Side-chain replacements in an antibody Fv against ZapA

Target, bacterial cell division protein ZapA: MEVKLRIRDQEYLVKSDGSEEEILRIAQYVNSKIEEASVEGLSEKKTAVLAALHIASDYFQALKERDEAFARKRKKAEALIEHIDSIMAQQLQANPVRRIETSDSVE

Starting Fv, numbered sequentially along each chain: VH: EVQLVESGGGLVQPGGSLRLSCAASGFNFFFSTIHWVRQAPGKGLEWVAKIVAFTGKTYYADSVKGRFTISADTSKNTAYLQMNSLRAEDTAVYYCSRHRLGDPGNVLGYWGQGTLVTVSS VL: DIQMTQSPSSLSASVGDRVTITCRASQDISYYLAWYQQKPGKAPKLLIYSADLLHSGVPSRFSGSRSGTDFTLTISSLQPEDFATYYCQQTYDSSPVTFGQGTKVEIK

Predicted complex (target, then binder):
Amino acid sequence: MEVKLRIRDQEYLVKSDGSEEEILRIAQYVNSKIEEASVEGLSEKKTAVLAALHIASDYFQALKERDEAFARKRKKAEALIEHIDSIMAQQLQANPVRRIETSDSVE
Amino acid sequence: EVQLVESGGGLVQPGGSLRLSCAASGFNFFFSTIHWVRQAPGKGLEWVAKIVAFTGKTYYADSVKGRFTISADTSKNTAYLQMNSLRAEDTAVYYCSRHRLGDPGNVLGYWGQGTLVTVSS
Amino acid sequence: DIQMTQSPSSLSASVGDRVTITCRASQDISYYLAWYQQKPGKAPKLLIYSADLLHSGVPSRFSGSRSGTDFTLTISSLQPEDFATYYCQQTYDSSPVTFGQGTKVEIK
């Protein structure tokens, strides 16, 4: 499938087995960053470099936020496991003669 | 963690001035796009202004153009909204917001809790 | 300016109902539309971007779709925590950025 996209004043035909929507979203993202970097008196080359820096900054920040989101998700899972373990320990104390010896998993 | 904290709201008379601040942390402020969005009591959301911090490029709603100035101090990780010639219709909660990463700068992914501006005699 | 017209302005529904909110753009904006949820006394939260992409952490019962300049937010099975006001926003340009007027969803 071929997708026609426009970056600034240049048109491109992009061949893709994937989603047309994804390719068009990439083009819009790039165009948005170029427009935000476009200030009076700045050359096209410098505008493109600033847009590329902004895109790179977005990329590295997104990796950091992804890693932080995984860490929060893991922390929530660990807290839930600890809560379940606490409930299980209370039940073992309340009924100590019927301890279950085998399982290490909590879910 | 991304945090945006608005401050500087208060009561002001018509024709007065007020400066709002949006203190940012948890992200690279220099490479960010910051918006101000307001909401009058009982009303919907109205976009006010946008700044691209690293270029200083600004955009305004027609309703505030000429009266409001958005700015950024990258050394303080803070955006500002200078509001002059205030009118009763400027009464609103003012939110600052940062764009969602990986999208055009107009998708508002992160929001502060807002600061109230009341313009009344 | 790009006008965003939401309908309905309010609705009431029961837990478990399918709820549909529509937003119409006054011109072609492609798929550059976002949906927000706002609860009383709170800041808005992003739900959907690019018309149909779910923001991180948003429950899968929320979905978006596009047909030309008509956009739809769907809640497949309404939950008690979905009581809120919903806004669409065109993300196409900043000349100016514009929102719909909002749809208040009340749960019986």

All structures and binding outcomes here are computed predictions, not measurements.

1. Q: After heavy-chain D103G and light-chain Y32F, does predicted binding fall? A: No, it rises, and this mutant becomes the template for further replacements. Light-chain Phe32 rests against target Gln28 as tyrosine did, so the hydroxyl seems dispensable. Heavy-chain Asp103 only grazed target Tyr29 and Lys33; glycine also approaches target Asp58, where shedding a negative charge may help. Neither replacement can be credited alone.

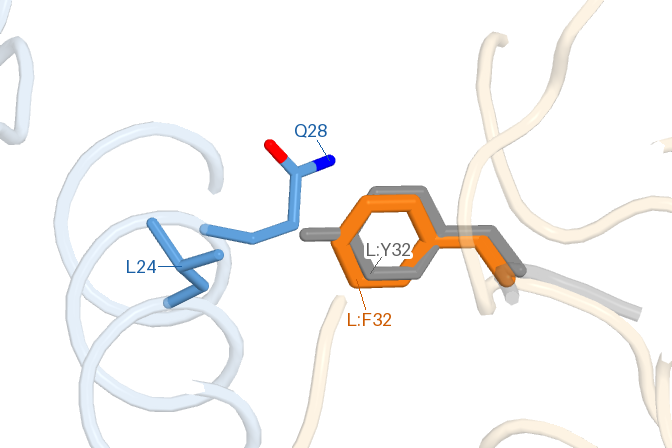
Light-chain Y32F, with the old side chain gray, the new one orange, and target Leu24 and Gln28 blue. Each close-up shows one of several predicted models, with close polar atoms joined by dashes; a bond that most other predictions lack is treated as absent in the text.

2. Q: Are heavy-chain F27W and L101W favourable or unfavourable for binding? A: Neither; they are predicted to be neutral, and the template stays. Heavy-chain Trp101 covers the same target residues as leucine (Asp58, Gln61, Ala62, Glu65), while heavy-chain Trp27 largely loses phenylalanine's packing against target Gln61. The larger rings find no new partners.

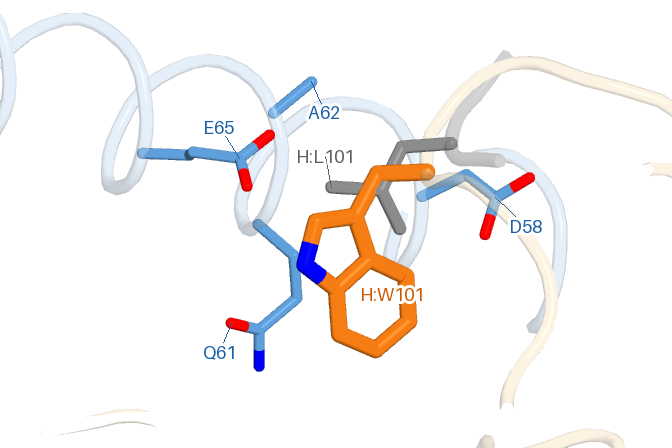
Heavy-chain L101W beside target Asp58, Gln61, Ala62 and Glu65.

3. Q: After heavy-chain V52I with light-chain S50R and Y92R, how well does the Fv bind? A: Far less well than the template, by prediction. Light-chain Ser50 made a backbone hydrogen bond to target Arg25; arginine loses it and brings two positive charges together, a plausible penalty. Light-chain Arg92 finds no steady partner, and heavy-chain Ile52 meets target Glu36 as valine did. Heavy-chain Arg98 also loses its salt bridge to target Glu65.

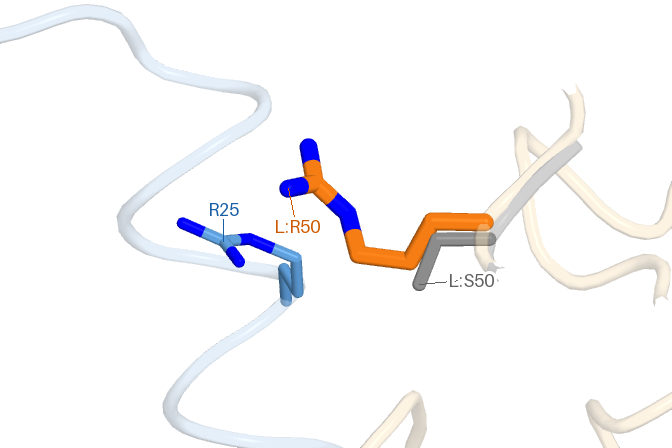
Light-chain S50R near target Arg25, with the old binder laid onto the new pose.

4. Q: Which way do heavy-chain S32F, T55R and G102S shift affinity? A: Downward; predicted affinity drops sharply. In the template, heavy-chain Thr55 hydrogen-bonds to the backbone of target Glu36, heavy-chain Gly102 makes a backbone hydrogen bond to target Asp58, and heavy-chain Ser32 grazes target His54. Larger side chains may not fit, but the mutant cannot be placed reliably, leaving the cause open.

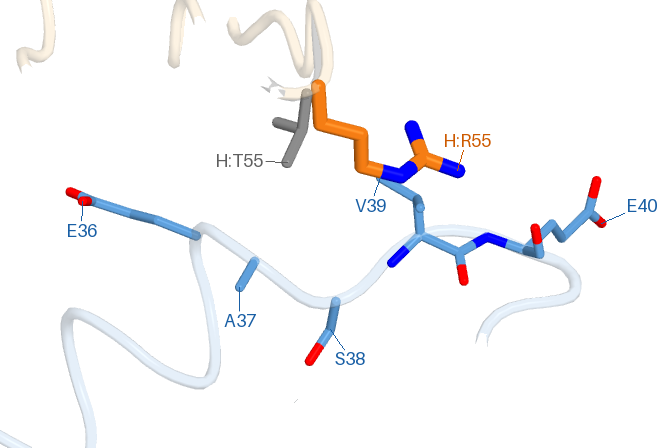
Heavy-chain T55R near target Glu36 through Glu40, with the mutant laid onto the template's pose.

5. Q: Keep or cut heavy-chain R98K and G105F with light-chain D52E? A: Cut; modelled binding worsens greatly. Two salt bridges vanish, from heavy-chain Arg98 to target Glu65 and from light-chain Asp52 to target Arg25. Both replacements preserve charge, suggesting that reach and shape matter too. Heavy-chain Phe105 lies against target Gln28 and Ser32, and its backbone hydrogen bond moves from the serine to the glutamine.

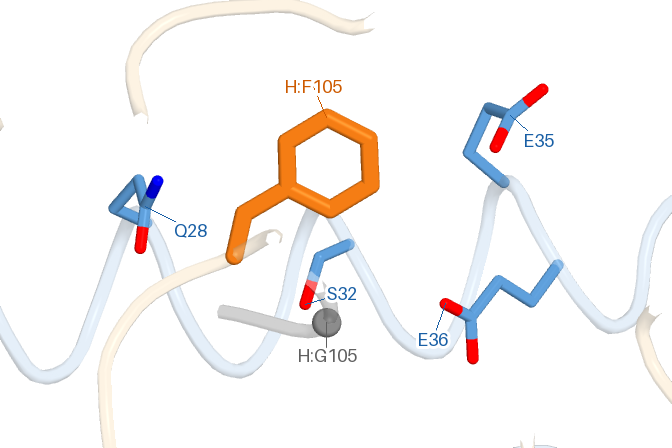
Heavy-chain G105F near target Gln28, Ser32, Glu35 and Glu36, with the old binder laid onto the new pose.

6. Q: With heavy-chain F31H and K57Q and light-chain F32L, how would the Fv fare? A: It is predicted to fare far worse than the template. Heavy-chain Phe31 had covered target Leu53, His54 and Ser57, heavy-chain Lys57 had formed a salt bridge with target Glu35, and light-chain Phe32 had met target Gln28. Losing hydrophobic surface and a charge could hurt, but no trustworthy pose emerges to confirm this.

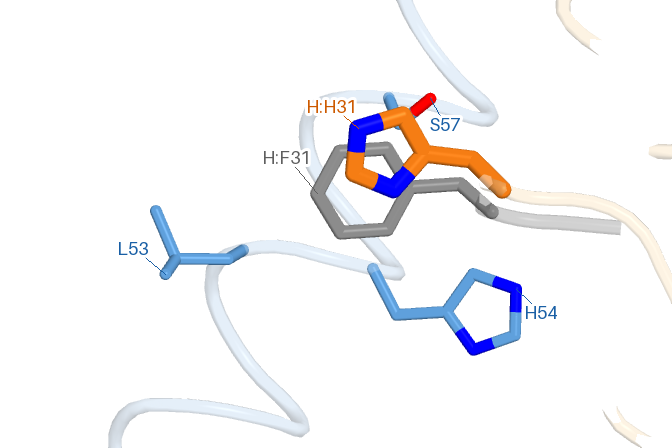
Heavy-chain F31H beside target Leu53, His54 and Ser57.

7. Q: After heavy-chain G102P and light-chain P96L, does predicted binding go down? A: No, it goes up, making this the new template. Heavy-chain Pro102 trades glycine's backbone hydrogen bond to target Asp58 for packing against target Tyr29, while heavy-chain His99 and Gly103 gain hydrogen bonds to target Lys33. Proline may stiffen the loop in a useful shape. Light-chain position 96 has no steady target contact either way, though it could act indirectly.

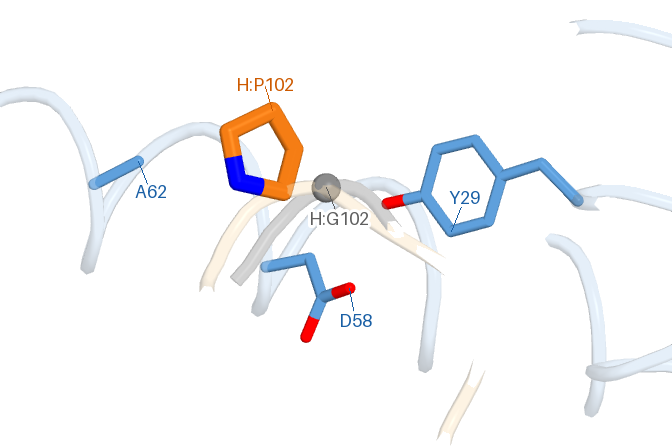
Heavy-chain G102P with target Tyr29, Asp58 and Ala62.

8. Q: Is heavy-chain R98F with light-chain D52R and T91S favourable or unfavourable? A: Unfavourable for predicted binding. Light-chain Arg52 turns a like-charge encounter with target Glu21 into a salt bridge, and light-chain Ser91 retains a backbone hydrogen bond to target Gln28. However, heavy-chain Phe98 forfeits the bridge to target Glu65, a loss that may outweigh the gain.

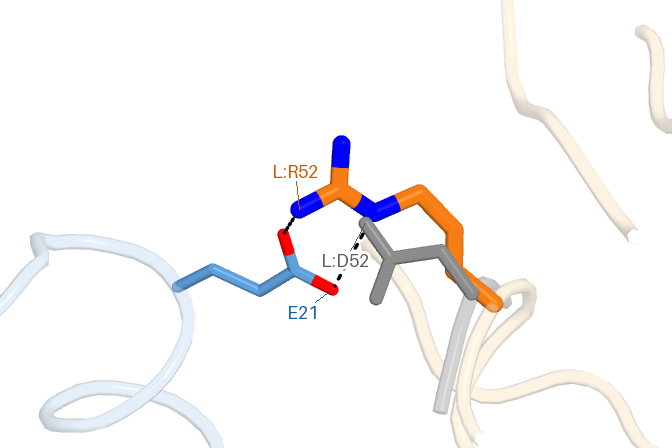
Light-chain D52R beside target Glu21.

9. Q: After heavy-chain F27L and light-chain F32V, how well does the Fv bind? A: It is expected to bind far less well than the template. Light-chain Phe32 spanned target Leu24, Arg25 and Gln28, whereas valine reaches only the last. Heavy-chain Leu27 scarcely reaches target Gln61, where the ring had rested, and the heavy-chain Arg98 salt bridge disappears. The smaller side chains probably cover too little of the helices.

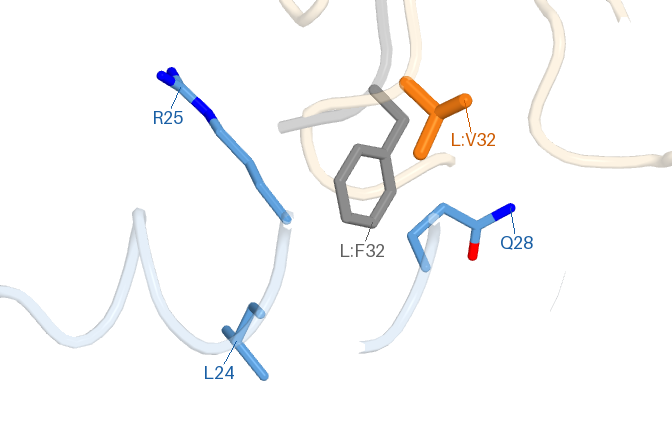
Light-chain F32V with target Leu24, Arg25 and Gln28.

10. Q: Which way do heavy-chain N28R and light-chain S94G move affinity? A: Neither way; computed affinity is about level, so the template stays. Heavy-chain Arg28 keeps the backbone hydrogen bond to target Gln61 and adds a hydrogen bond to target Ser57. Light-chain Gly94 gives up faint contact with target Ser32 and Glu35. These effects may be small or may cancel.

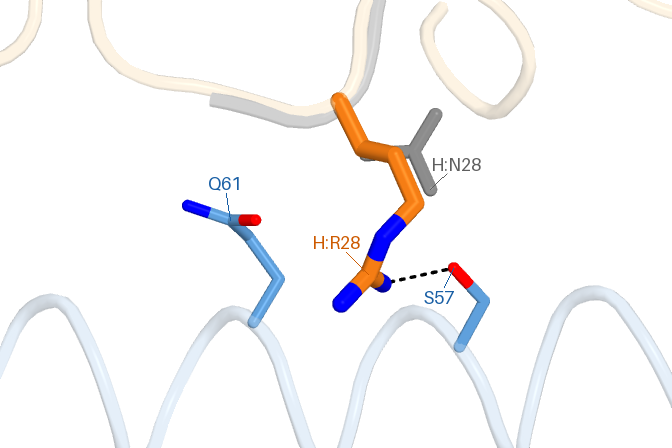
Heavy-chain N28R beside target Ser57 and Gln61.

11. Q: Keep or cut heavy-chain F31H and R98Y with light-chain L53W? A: Cut; predicted binding falls steeply. Tyrosine cannot reproduce the bridge from heavy-chain Arg98 to target Glu65, histidine puts a more polar ring where heavy-chain Phe31 met target His54, and tryptophan adds bulk where light-chain Leu53 met target Arg25. Without a dependable pose, these remain only possible causes.

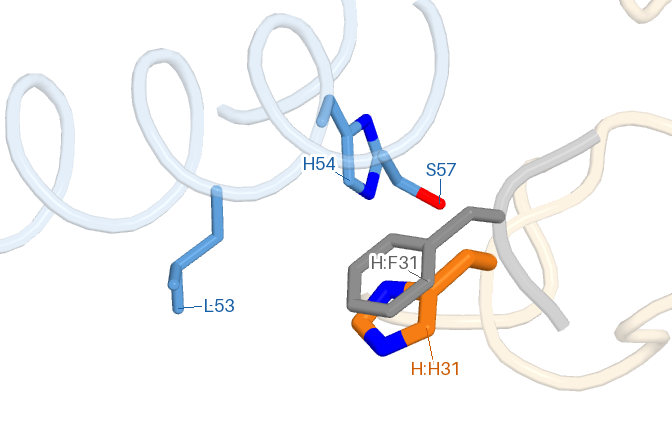
Heavy-chain F31H with target Leu53, His54 and Ser57.

12. Q: With light-chain Y31F, L53I and S95T, how would the Fv fare against the template? A: Better, by prediction, and it becomes the template. Light-chain Phe31 keeps tyrosine's contacts with target Glu21 and Leu24 and adds target Arg25, which light-chain Ile53 touches as leucine did. Light-chain Thr95 reaches target Glu35, where serine had no steady contact. The added packing may explain the gain, though no replacement is tested alone.

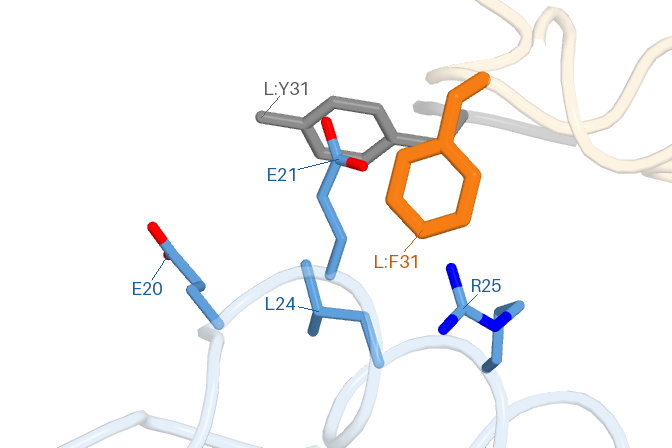
Light-chain Y31F beside target Glu20, Glu21, Leu24 and Arg25.

13. Q: After heavy-chain L101P and light-chain S94L, does predicted binding fall? A: No, it stays level, and the template is unchanged. Heavy-chain Pro101 preserves leucine's packing against target Asp58 and Gln61. Light-chain Leu94 extends serine's contact with target Ser32 to target Gln28 and Asn31, but heavy-chain Phe27 and Asn28 let go of target Gln61, perhaps offsetting this.

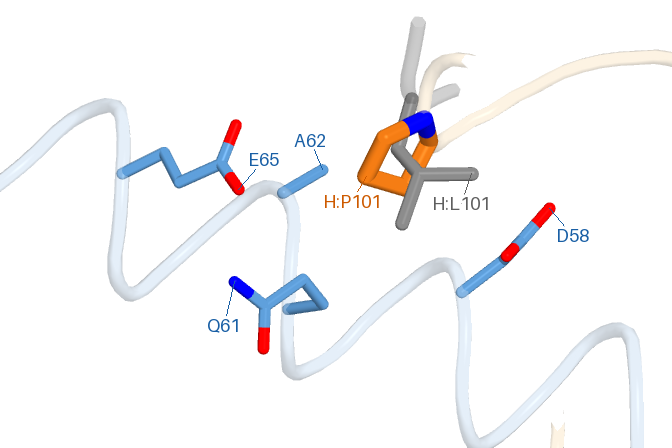
Heavy-chain L101P with target Asp58, Gln61, Ala62 and Glu65.

14. Q: Are heavy-chain Y110F and light-chain F32L favourable or unfavourable? A: Unfavourable; modelled binding weakens. Heavy-chain Phe110 lacks the hydroxyl that hydrogen-bonded to target Glu65. Light-chain Leu32 keeps contact with target Gln28 but loses target Arg25. Either loss could be responsible, and a restored salt bridge from light-chain Asp52 to that arginine apparently does not compensate.

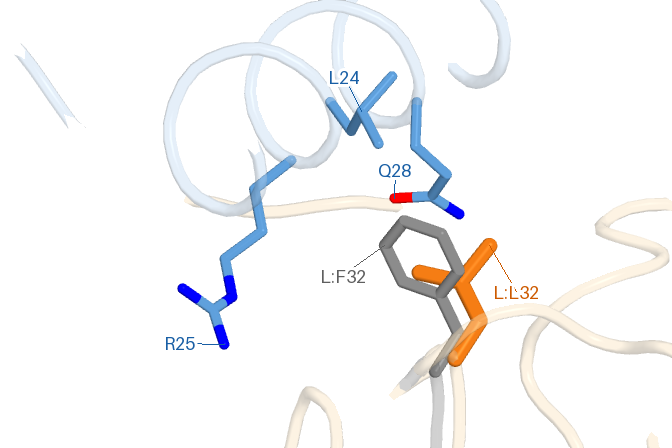
Light-chain F32L beside target Leu24, Arg25 and Gln28.

15. Q: Keep or cut heavy-chain L101V with light-chain F31Y and F32L? A: Cut; predicted binding worsens. Heavy-chain Val101 retains contact with target Asp58 and Gln61 and adds target Ala62. Both light-chain replacements lose target Arg25, however, and light-chain Tyr31 also loses target Leu24. Thinner packing on this helix is a plausible cause.

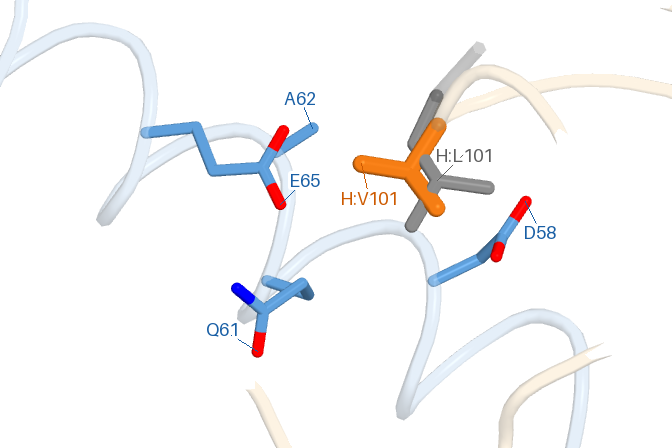
Heavy-chain L101V with target Asp58, Gln61, Ala62 and Glu65.

The best design is mutant 12, carrying heavy-chain G102P and D103G with light-chain Y31F, Y32F, L53I, S95T and P96L. It is predicted to bind far better than the starting Fv, with moderate confidence in its modelled interface.

Final Fv: VH: EVQLVESGGGLVQPGGSLRLSCAASGFNFFFSTIHWVRQAPGKGLEWVAKIVAFTGKTYYADSVKGRFTISADTSKNTAYLQMNSLRAEDTAVYYCSRHRLPGPGNVLGYWGQGTLVTVSS VL: DIQMTQSPSSLSASVGDRVTITCRASQDISFFLAWYQQKPGKAPKLLIYSADILHSGVPSRFSGSRSGTDFTLTISSLQPEDFATYYCQQTYDSTLVTFGQGTKVEIK

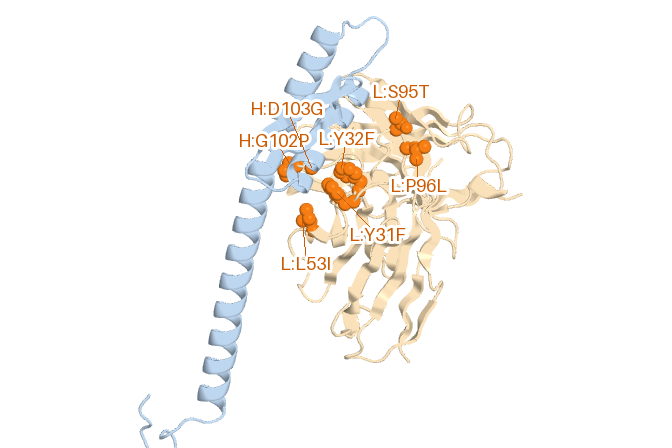
The final complex, with the target pale blue, the binder pale orange, and side chains that differ from the start as orange spheres.

Because every mutant combines replacements, the preferences at single positions are inferences. Along target Glu21 to Gln28, the predictions favour broad hydrophobic rings, supplied by light-chain Phe31 and Phe32. At target Glu65 they favour a salt bridge from heavy-chain Arg98 and a hydrogen bond from heavy-chain Tyr110. Heavy-chain Phe31 and Phe54 provide aromatic packing around target His54, while heavy-chain Lys50, Thr55, Lys57 and Tyr59 offer positive charges and hydrogen bonds to target Glu35 and Glu36. In the third heavy-chain loop, Pro102 followed by an uncharged Gly103 is favoured, and position 101 appears tolerant.

The predictions argue against shrinking light-chain Phe32, replacing heavy-chain Arg98 even with lysine, putting histidine at heavy-chain position 31, or setting an arginine at light-chain position 50 against target Arg25.